The target is the phosphocarrier protein NPr from Proteus mirabilis.

Target sequence: MTQYRRVAIKNRLGMHARPAMKLFDLVNTFQSTVTLRNHEGVEAQADSVIAMLMLDSEQGSHIDIEASGCDEKEAIDAIIALFESGFDED

Starting antibody Fv, numbered sequentially along each chain: VH: QITLKESGPTLVKPTQTLTLTCTVSGFSLSKTIVNWIRQPPGKALEWLGVIHRRGNTPYNAAFMSRLTITKDNSKNQVVLTMNNMDPVDTATYYCARLEKQGGRLMLDYWGQGTLVTVSS VL: DIQMTQSPSSLSASVGDRVTITCKASQDIRKYLAWYQQKPGKAPKLLIYDADILHTGVPDRFSGSGYGTDFTFTISSLQPEDIATYFCQQEKGSVFTFGQGTKLEIK

Co-folded model of the target and the binder:
Amino acid sequence: MTQYRRVAIKNRLGMHARPAMKLFDLVNTFQSTVTLRNHEGVEAQADSVIAMLMLDSEQGSHIDIEASGCDEKEAIDAIIALFESGFDED
Amino acid sequence: QITLKESGPTLVKPTQTLTLTCTVSGFSLSKTIVNWIRQPPGKALEWLGVIHRRGNTPYNAAFMSRLTITKDNSKNQVVLTMNNMDPVDTATYYCARLEKQGGRLMLDYWGQGTLVTVSS
Amino acid sequence: DIQMTQSPSSLSASVGDRVTITCKASQDIRKYLAWYQQKPGKAPKLLIYDADILHTGVPDRFSGSGYGTDFTFTISSLQPEDIATYFCQQEKGSVFTFGQGTKLEIK
Repeated sequence: MTQYRRVAIKNRLGMHARPAMKLFDLVNTFQSTVTLRNHEGVEAQADSVIAMLMLDSEQGSHIDIEASGCDEKEAIDAIIALFESGFDED
Repeated sequence: QITLKESGPTLVKPTQTLTLTCTVSGFSLSKTIVNWIRQPPGKALEWLGVIHRRGNTPYNAAFMSRLTITKDNSKNQVVLTMNNMDPVDTATYYCARLEKQGGRLMLDYWGQGTLVTVSS
Repeated sequence: DIQMTQSPSSLSASVGDRVTITCKASQDIRKYLAWYQQKPGKAPKLLIYDADILHTGVPDRFSGSGYGTDFTFTISSLQPEDIATYFCQQEKGSVFTFGQGTKLEIK
């Protein structure tokens, strides 16, 4: 089974080092594999900080999120909440 | 034809600031990600950092206190500034672009490199 | 940071030989590994990404394999133009890190 969601980047600076590290830390609390895909179709595994930094997603663009594993619903819900909080920056 | 070329001083004294310029051709700098990477003589390559299309600059934590990367899209130039140079910073410095390949970003084109020697 | 350790540091082989180089990561990097060729005085050239995918235009005598921490790079039949240093790179951590390189010579 696999969970799919689309979110918008809310924070002004987009996907830079701090958001990428926060997402990495969150994903590592779950068993599921998480993949992000930006509006240009570039994929990054959420357990790769440098891959996520290279997404270079700006405020207002979308990120597609795929989670697959035994806790995929919990993982994707937590990830969506993190994106929706704007990674606690603005 | 896609090219990247590093230019700048080849000899720097300890404590001085190094400034290197990467001049690119054959692609739009405003749509591309450029990295700086160095190779000390006889040692492994070290990733220094990148400048993204929109100006974000993730740096390697080991260098971030003395490293700045900037760019000028209209001049096709990416500039590396590294403060407080030390003899251990002697290396060949490369710029390289990061471009999409099969859904992932890869370092597909590199400059020829420029050797910077740091000595008294 | 994730450390990449290559072996051997140098090797000498004859034209037509099968050549194998290994790279070990200090932690699990799944398939997030690339291999590069660097000829003397030249810029590095990407050969393989995602551990086993040949970059466009790379001859099929080059191959890679591995997952997790242990990776292998192979030249199935060594050619004279393959004189170079070869190195691996991991793409999982917070920084790119590289193996120290393997210098390949033709005897």

All structures and binding effects described here are computed, not measured.

## Variant 1

After VL S94T/V95G, the binder is predicted to hold NPr more loosely than the starting design, our first incumbent. These CDR-L3 substitutions add a branched side chain and remove its neighbour's. Neither design settles into a reliable pose, so contacts cannot explain the difference.

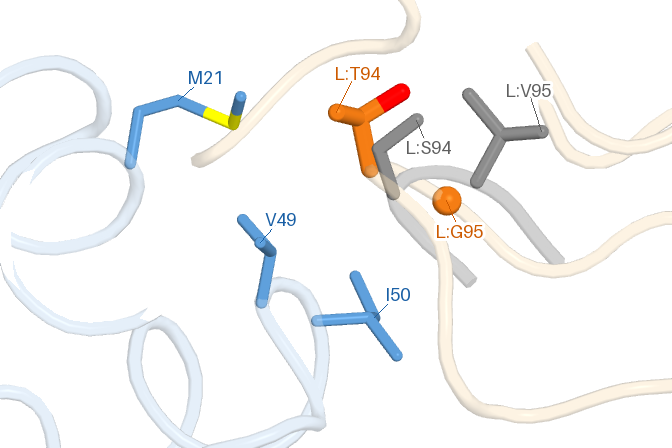
VL S94T/V95G, with old side chains gray, new ones orange, and NPr Met21, Val49 and Ile50 blue. The close-ups each come from a single predicted structure, whose polar contacts are dashed; only those that persist from model to model count as bonds in the text.

## Variant 2

According to the structural model, VH H52V/R54S decreases binding. CDR-H2 gives up an imidazole ring and a positive charge. With the placement on NPr still uncertain, the cost cannot be assigned to either.

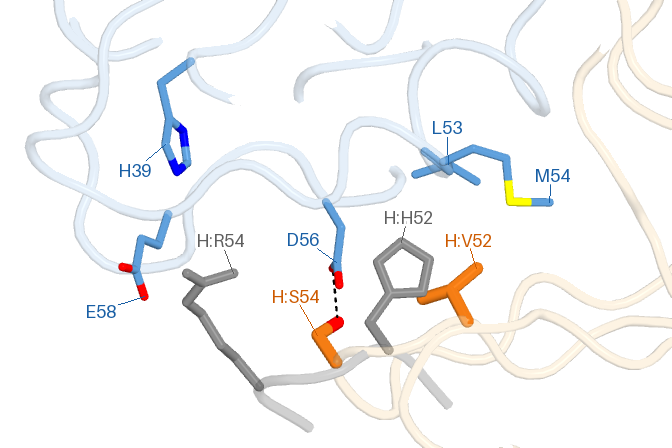
VH H52V/R54S with NPr Leu53, Met54, Asp56 and Glu58.

## Variant 3

The predicted outcome for VL G93M/S94M is a loss. Two small CDR-L3 residues become long, hydrophobic methionines, but no convincing binding mode emerges, and the starting design remains the incumbent.

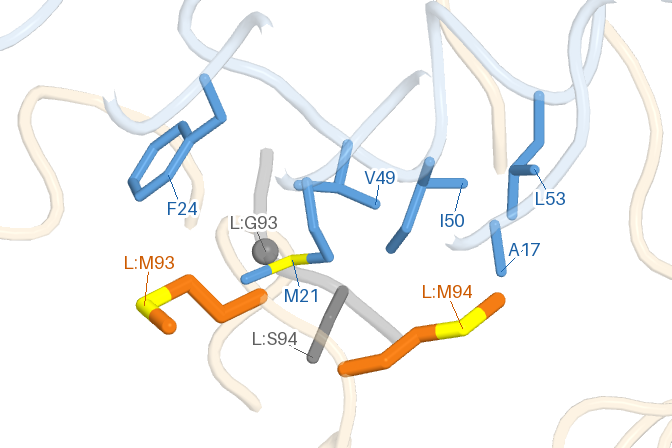
VL G93M/S94M with NPr Met21, Phe24, Val49 and Ile50.

## Variant 4

With VL K92R/G93L, the binder is expected to grip slightly more tightly, and it becomes the incumbent. We now have a pose to inspect. VL Arg92 lies against NPr Phe24 and Ser48 and hydrogen-bonds to Asn28 and the Asp47 backbone, while its own main chain bonds to NPr Ser48 and Val49. VL Leu93 pairs backbone to backbone with NPr Ile50. Arginine offers more hydrogen-bond donors than lysine, which may help seat CDR-L3, though the substitutions arrive together.

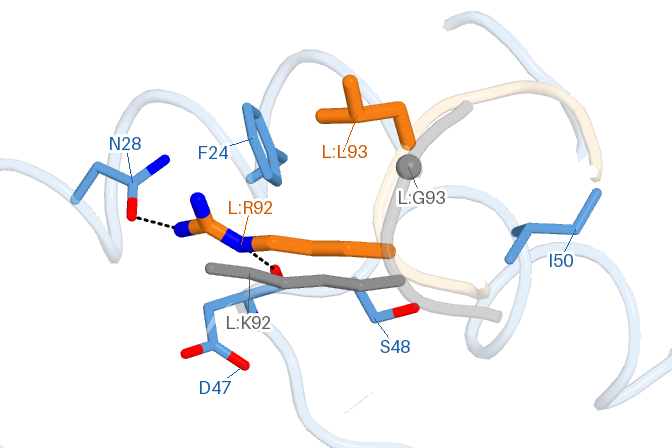
VL K92R/G93L with NPr Phe24, Asn28, Asp47, Ser48 and Ile50.

## Variant 5

In the model, VL Y32A/E91L weakens binding. VL Tyr32, in CDR-L1, rests on NPr Gln45, Asp47 and Ser48 and hydrogen-bonds to Asp47; alanine offers neither the ring nor the hydroxyl. VL Glu91 bonds to NPr Ser48 through its backbone, so leucine's effect is harder to judge. The variant has no dependable pose.

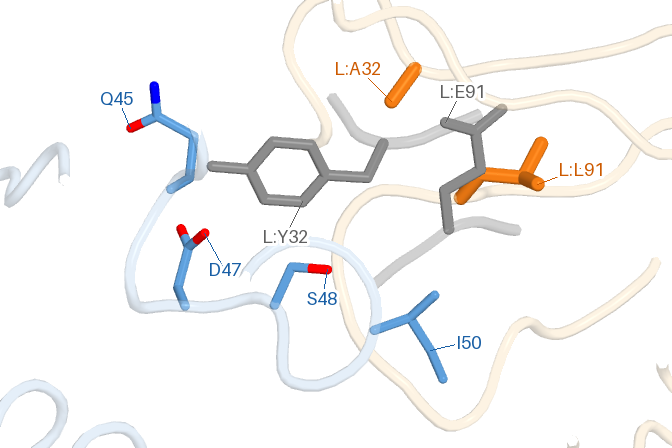
VL Y32A/E91L with NPr Gln45, Asp47, Ser48 and Ile50.

## Variant 6

For VH R54N with VL R92K/L93G, the computed result is a loss. The light chain reverts to its starting sequence, and neutral asparagine cannot replace the salt bridges from VH Arg54 to NPr Asp56 and Glu58. Changes on either chain could explain why the pose becomes uncertain.

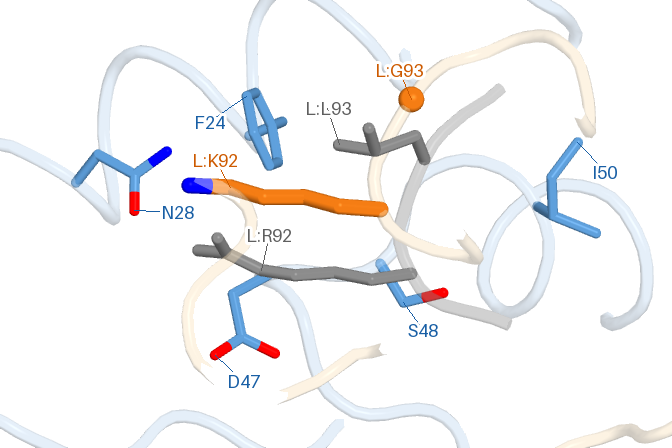
VL R92K/L93G with NPr Phe24, Asn28, Asp47 and Ile50.

## Variant 7

After VH H52V with VL R92K, the predicted hold is looser than the incumbent's. VH His52 contacts NPr Met54 and Asp56 and hydrogen-bonds to the Leu53 backbone, a bond valine's side chain cannot make. Lysine may also fail to reproduce the network around VL Arg92. No clear pose survives to distinguish these possibilities.

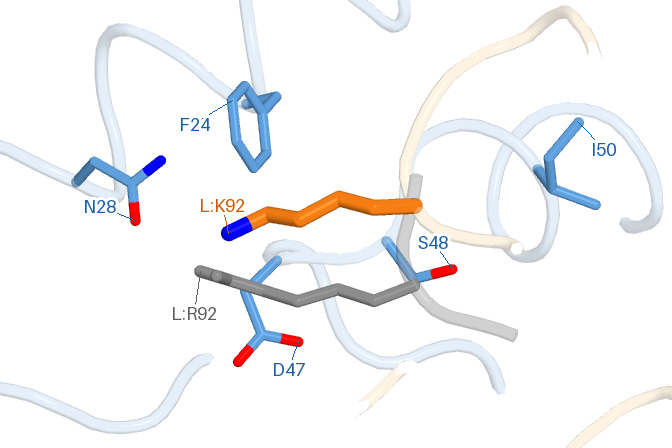
VL R92K with NPr Phe24, Asn28, Asp47 and Ser48.

## Variant 8

The model has VH H52V with VL L93G increasing binding, and both are carried forward. VH Val52 loses histidine's hydrogen bond but still sits against NPr Met54 and Asp56. VL Gly93 keeps the main-chain bond to NPr Ile50, which needs no side chain.

Elsewhere, VH Ile33, Pro58 and Lys100 gain packing on NPr Met54, Leu53 and Val42, respectively, perhaps outweighing the lost links from VH Arg54 to NPr Glu58 and VH Gly103 to NPr Glu43. Both substitutions also occur in losing variants, so context appears to matter.

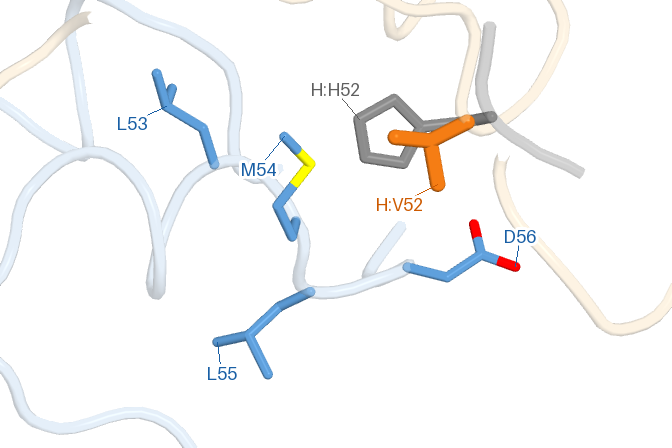
VH H52V with NPr Leu53, Met54, Leu55 and Asp56.

## Variant 9

Against the incumbent, VH R53L with VL R30N is a predicted loss. VH Arg53 forms salt bridges with NPr Asp56 and Glu58, whereas leucine makes only a main-chain bond to Asp56. At VL position 30, a salt bridge to NPr Asp47 becomes a hydrogen bond. VH Arg54 picks up NPr His39, Glu40 and Asp56, but apparently cannot offset the removal of two charges facing acidic surface.

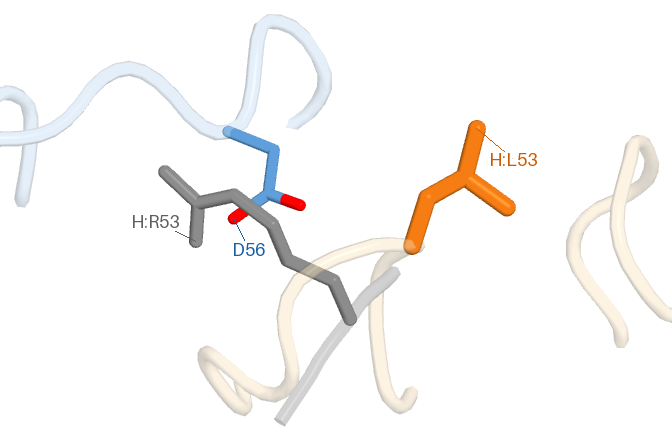
VH R53L beside NPr Asp56, with the old binder overlaid on the new pose.

## Variant 10

After VH I33N/L98V, the binder is expected to hold about as tightly as the incumbent, which stays. In CDR-H1, Asn33 only grazes NPr Met54, where isoleucine packs, while the smaller Val98 in CDR-H3 maintains contact with that methionine. New polar links, VH Arg54 to NPr Glu40 and VH Asn56 to NPr Asp56, may compensate.

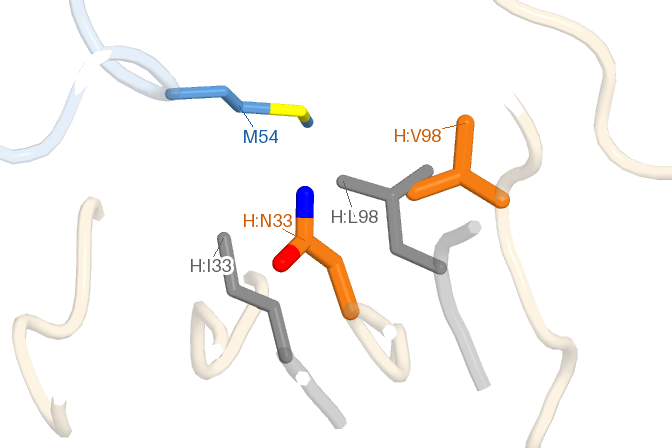
VH I33N/L98V with NPr Met54.

## Variant 11

According to the model, VH N56H with VL R30K reduces binding. VH His56 packs against NPr His16, where asparagine merely brushes nearby residues. VL Lys30 retains the salt bridge to NPr Asp47 but not arginine's packing. The pose shifts, and although VH Val52 gains NPr Leu53, both it and VH Val50 leave Met54. That lost hydrophobic cover may contribute to the drop.

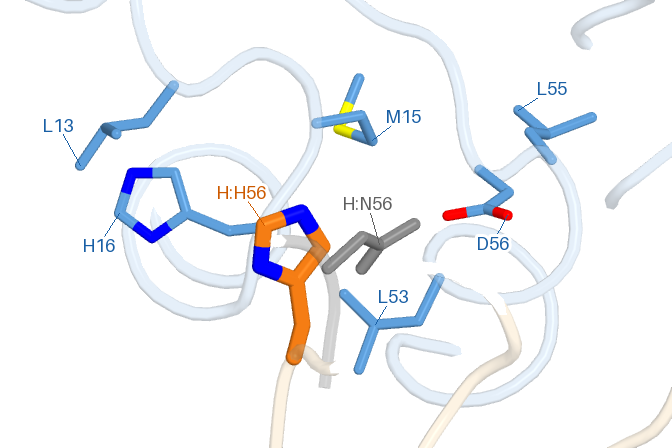
VH N56H with NPr Met15, His16, Leu53 and Asp56.

## Variant 12

The computed outcome for VH I33W/R53Y with VL S94M is a wash, and none is kept. VH Trp33 extends from NPr Met54 to Val42, and VL Met94 from NPr Val49 to Met21. VH Tyr53 trades arginine's salt bridges for packing and a hydrogen bond with NPr Glu40, while VH Arg54 takes over Glu58. VH Val52 and Pro58 lose hydrophobic contacts, so the gains and losses plausibly cancel.

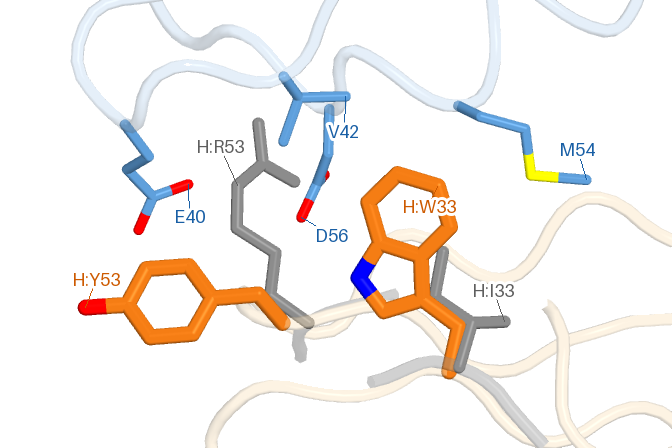
VH I33W/R53Y with NPr Glu40, Val42, Met54 and Asp56, the old binder overlaid on the new pose.

## Variant 13

With VH K31S and VL R92K, the predicted grip is far looser than the incumbent's, and the pose becomes unreliable. VH Lys31 has no persistent partner, whereas VL Arg92 bonds to the backbones of NPr Asp47 and Val49. Suspicion therefore falls on losing the arginine, although removing a positive charge from CDR-H1 could also matter.

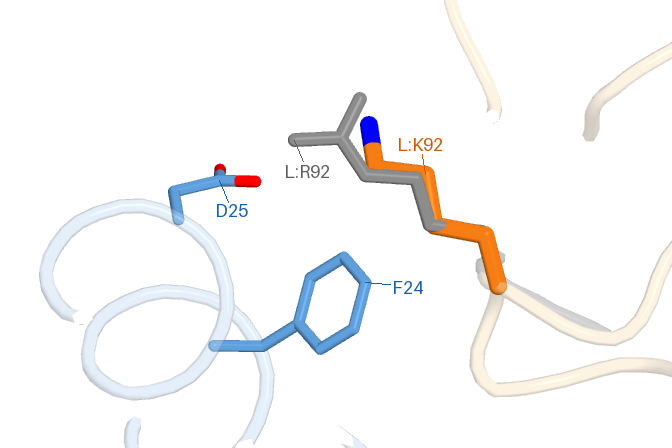
VL R92K with NPr Phe24 and Asp25, the old binder overlaid on the new pose.

## Variant 14

In the model, VL G93W/F96I leaves binding essentially unchanged, so the incumbent stands. VL Trp93 preserves the backbone bond to NPr Ile50 and adds packing on Phe24. However, VL Ile96 loses phenylalanine's contact with NPr Ile50, and VH Leu105 leaves that residue as VH Pro58 reaches it. One aromatic contact seems to be exchanged for another.

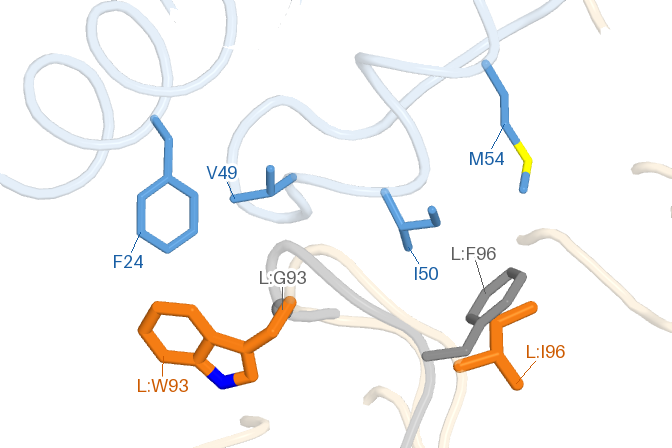
VL G93W/F96I with NPr Phe24, Val49, Ile50 and Met54.

## Variant 15

For VH I33H/P58L with VL V95G, the prediction is a large gain, making this the incumbent. VH Leu58 packs against NPr Val49 and Ile50, where proline meets Leu53. VH His33 keeps the contact with NPr Met54, and VL Gly95, like valine, only skims NPr Ile50.

The pose shifts: VH Val52 gains NPr Leu53 and VH Arg54 bridges to Glu58, while some packing on NPr Val42, Met54 and Asp56 disappears. Leucine's reach onto hydrophobic surface is an attractive explanation, perhaps helped by a more flexible CDR-L3, but no variant isolates it.

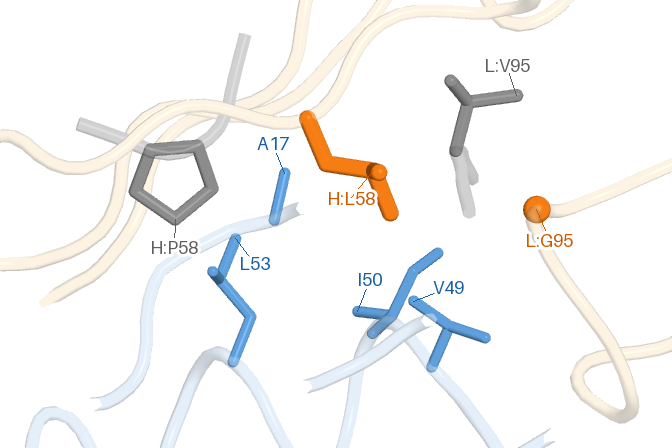
VH P58L and VL V95G with NPr Ala17, Val49, Ile50 and Leu53.

## Variant 16

After VH Q101I with VL R30K/R92K, the modelled hold is about as tight as before, and the incumbent stays. VH position 101 makes no lasting contact either way. VL Lys30 preserves the salt bridge to NPr Asp47; VL Lys92 loses its own but still packs there. Arginine at VL position 92 thus seems dispensable in this background.

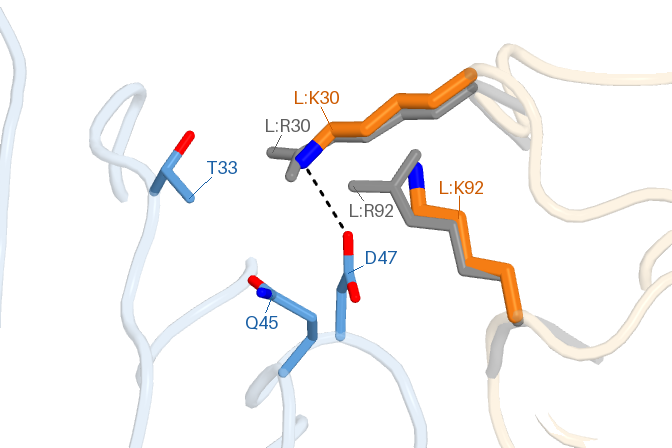
VL R30K/R92K with NPr Thr33, Gln45 and Asp47.

## What NPr wants from a binder

Variant 15 ranks best, with a confidently modelled interface and far better predicted binding than the start. It carries VH I33H/H52V/P58L and VL K92R/V95G.

Final sequence: VH: QITLKESGPTLVKPTQTLTLTCTVSGFSLSKTHVNWIRQPPGKALEWLGVIVRRGNTLYNAAFMSRLTITKDNSKNQVVLTMNNMDPVDTATYYCARLEKQGGRLMLDYWGQGTLVTVSS VL: DIQMTQSPSSLSASVGDRVTITCKASQDIRKYLAWYQQKPGKAPKLLIYDADILHTGVPDRFSGSGYGTDFTFTISSLQPEDIATYFCQQERGSGFTFGQGTKLEIK

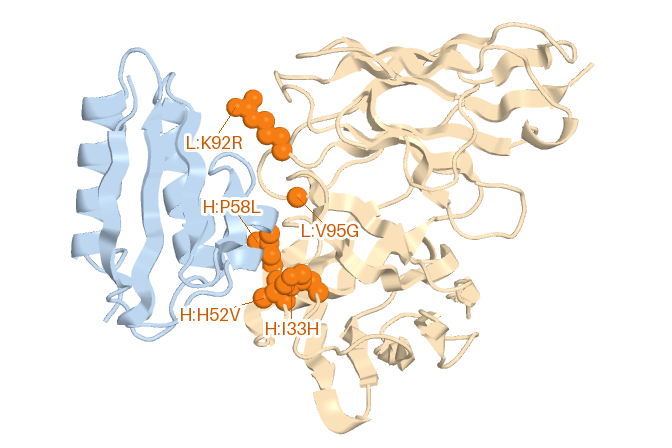
The final complex, with NPr pale blue, the binder pale orange, and side chains that differ from the start as orange spheres.

The predictions favor hydrophobic cover for the NPr helix bearing Val49, Ile50, Leu53 and Met54. VH Val52, Leu58, Leu98 and Leu105 supply aliphatic side chains, joined by the rings of VH His33, framework VH Trp47 and VL Phe96.

Around that core, they favor positive charge: VH Arg53 and Arg54 facing NPr Glu40, Asp56 and Glu58, and basic residues at VL 30 and 92, alongside VL Tyr32, facing NPr Asp47. Arginine is the safer choice at VL 92, with lysine tolerated only in the final background. VL 93 binds through its backbone, so glycine suffices.

They argue against stripping those charges or the VL Tyr32 ring, and show no net benefit from extra bulk that comes at the expense of existing packing. Because every variant combines substitutions, these preferences for individual positions remain inferences.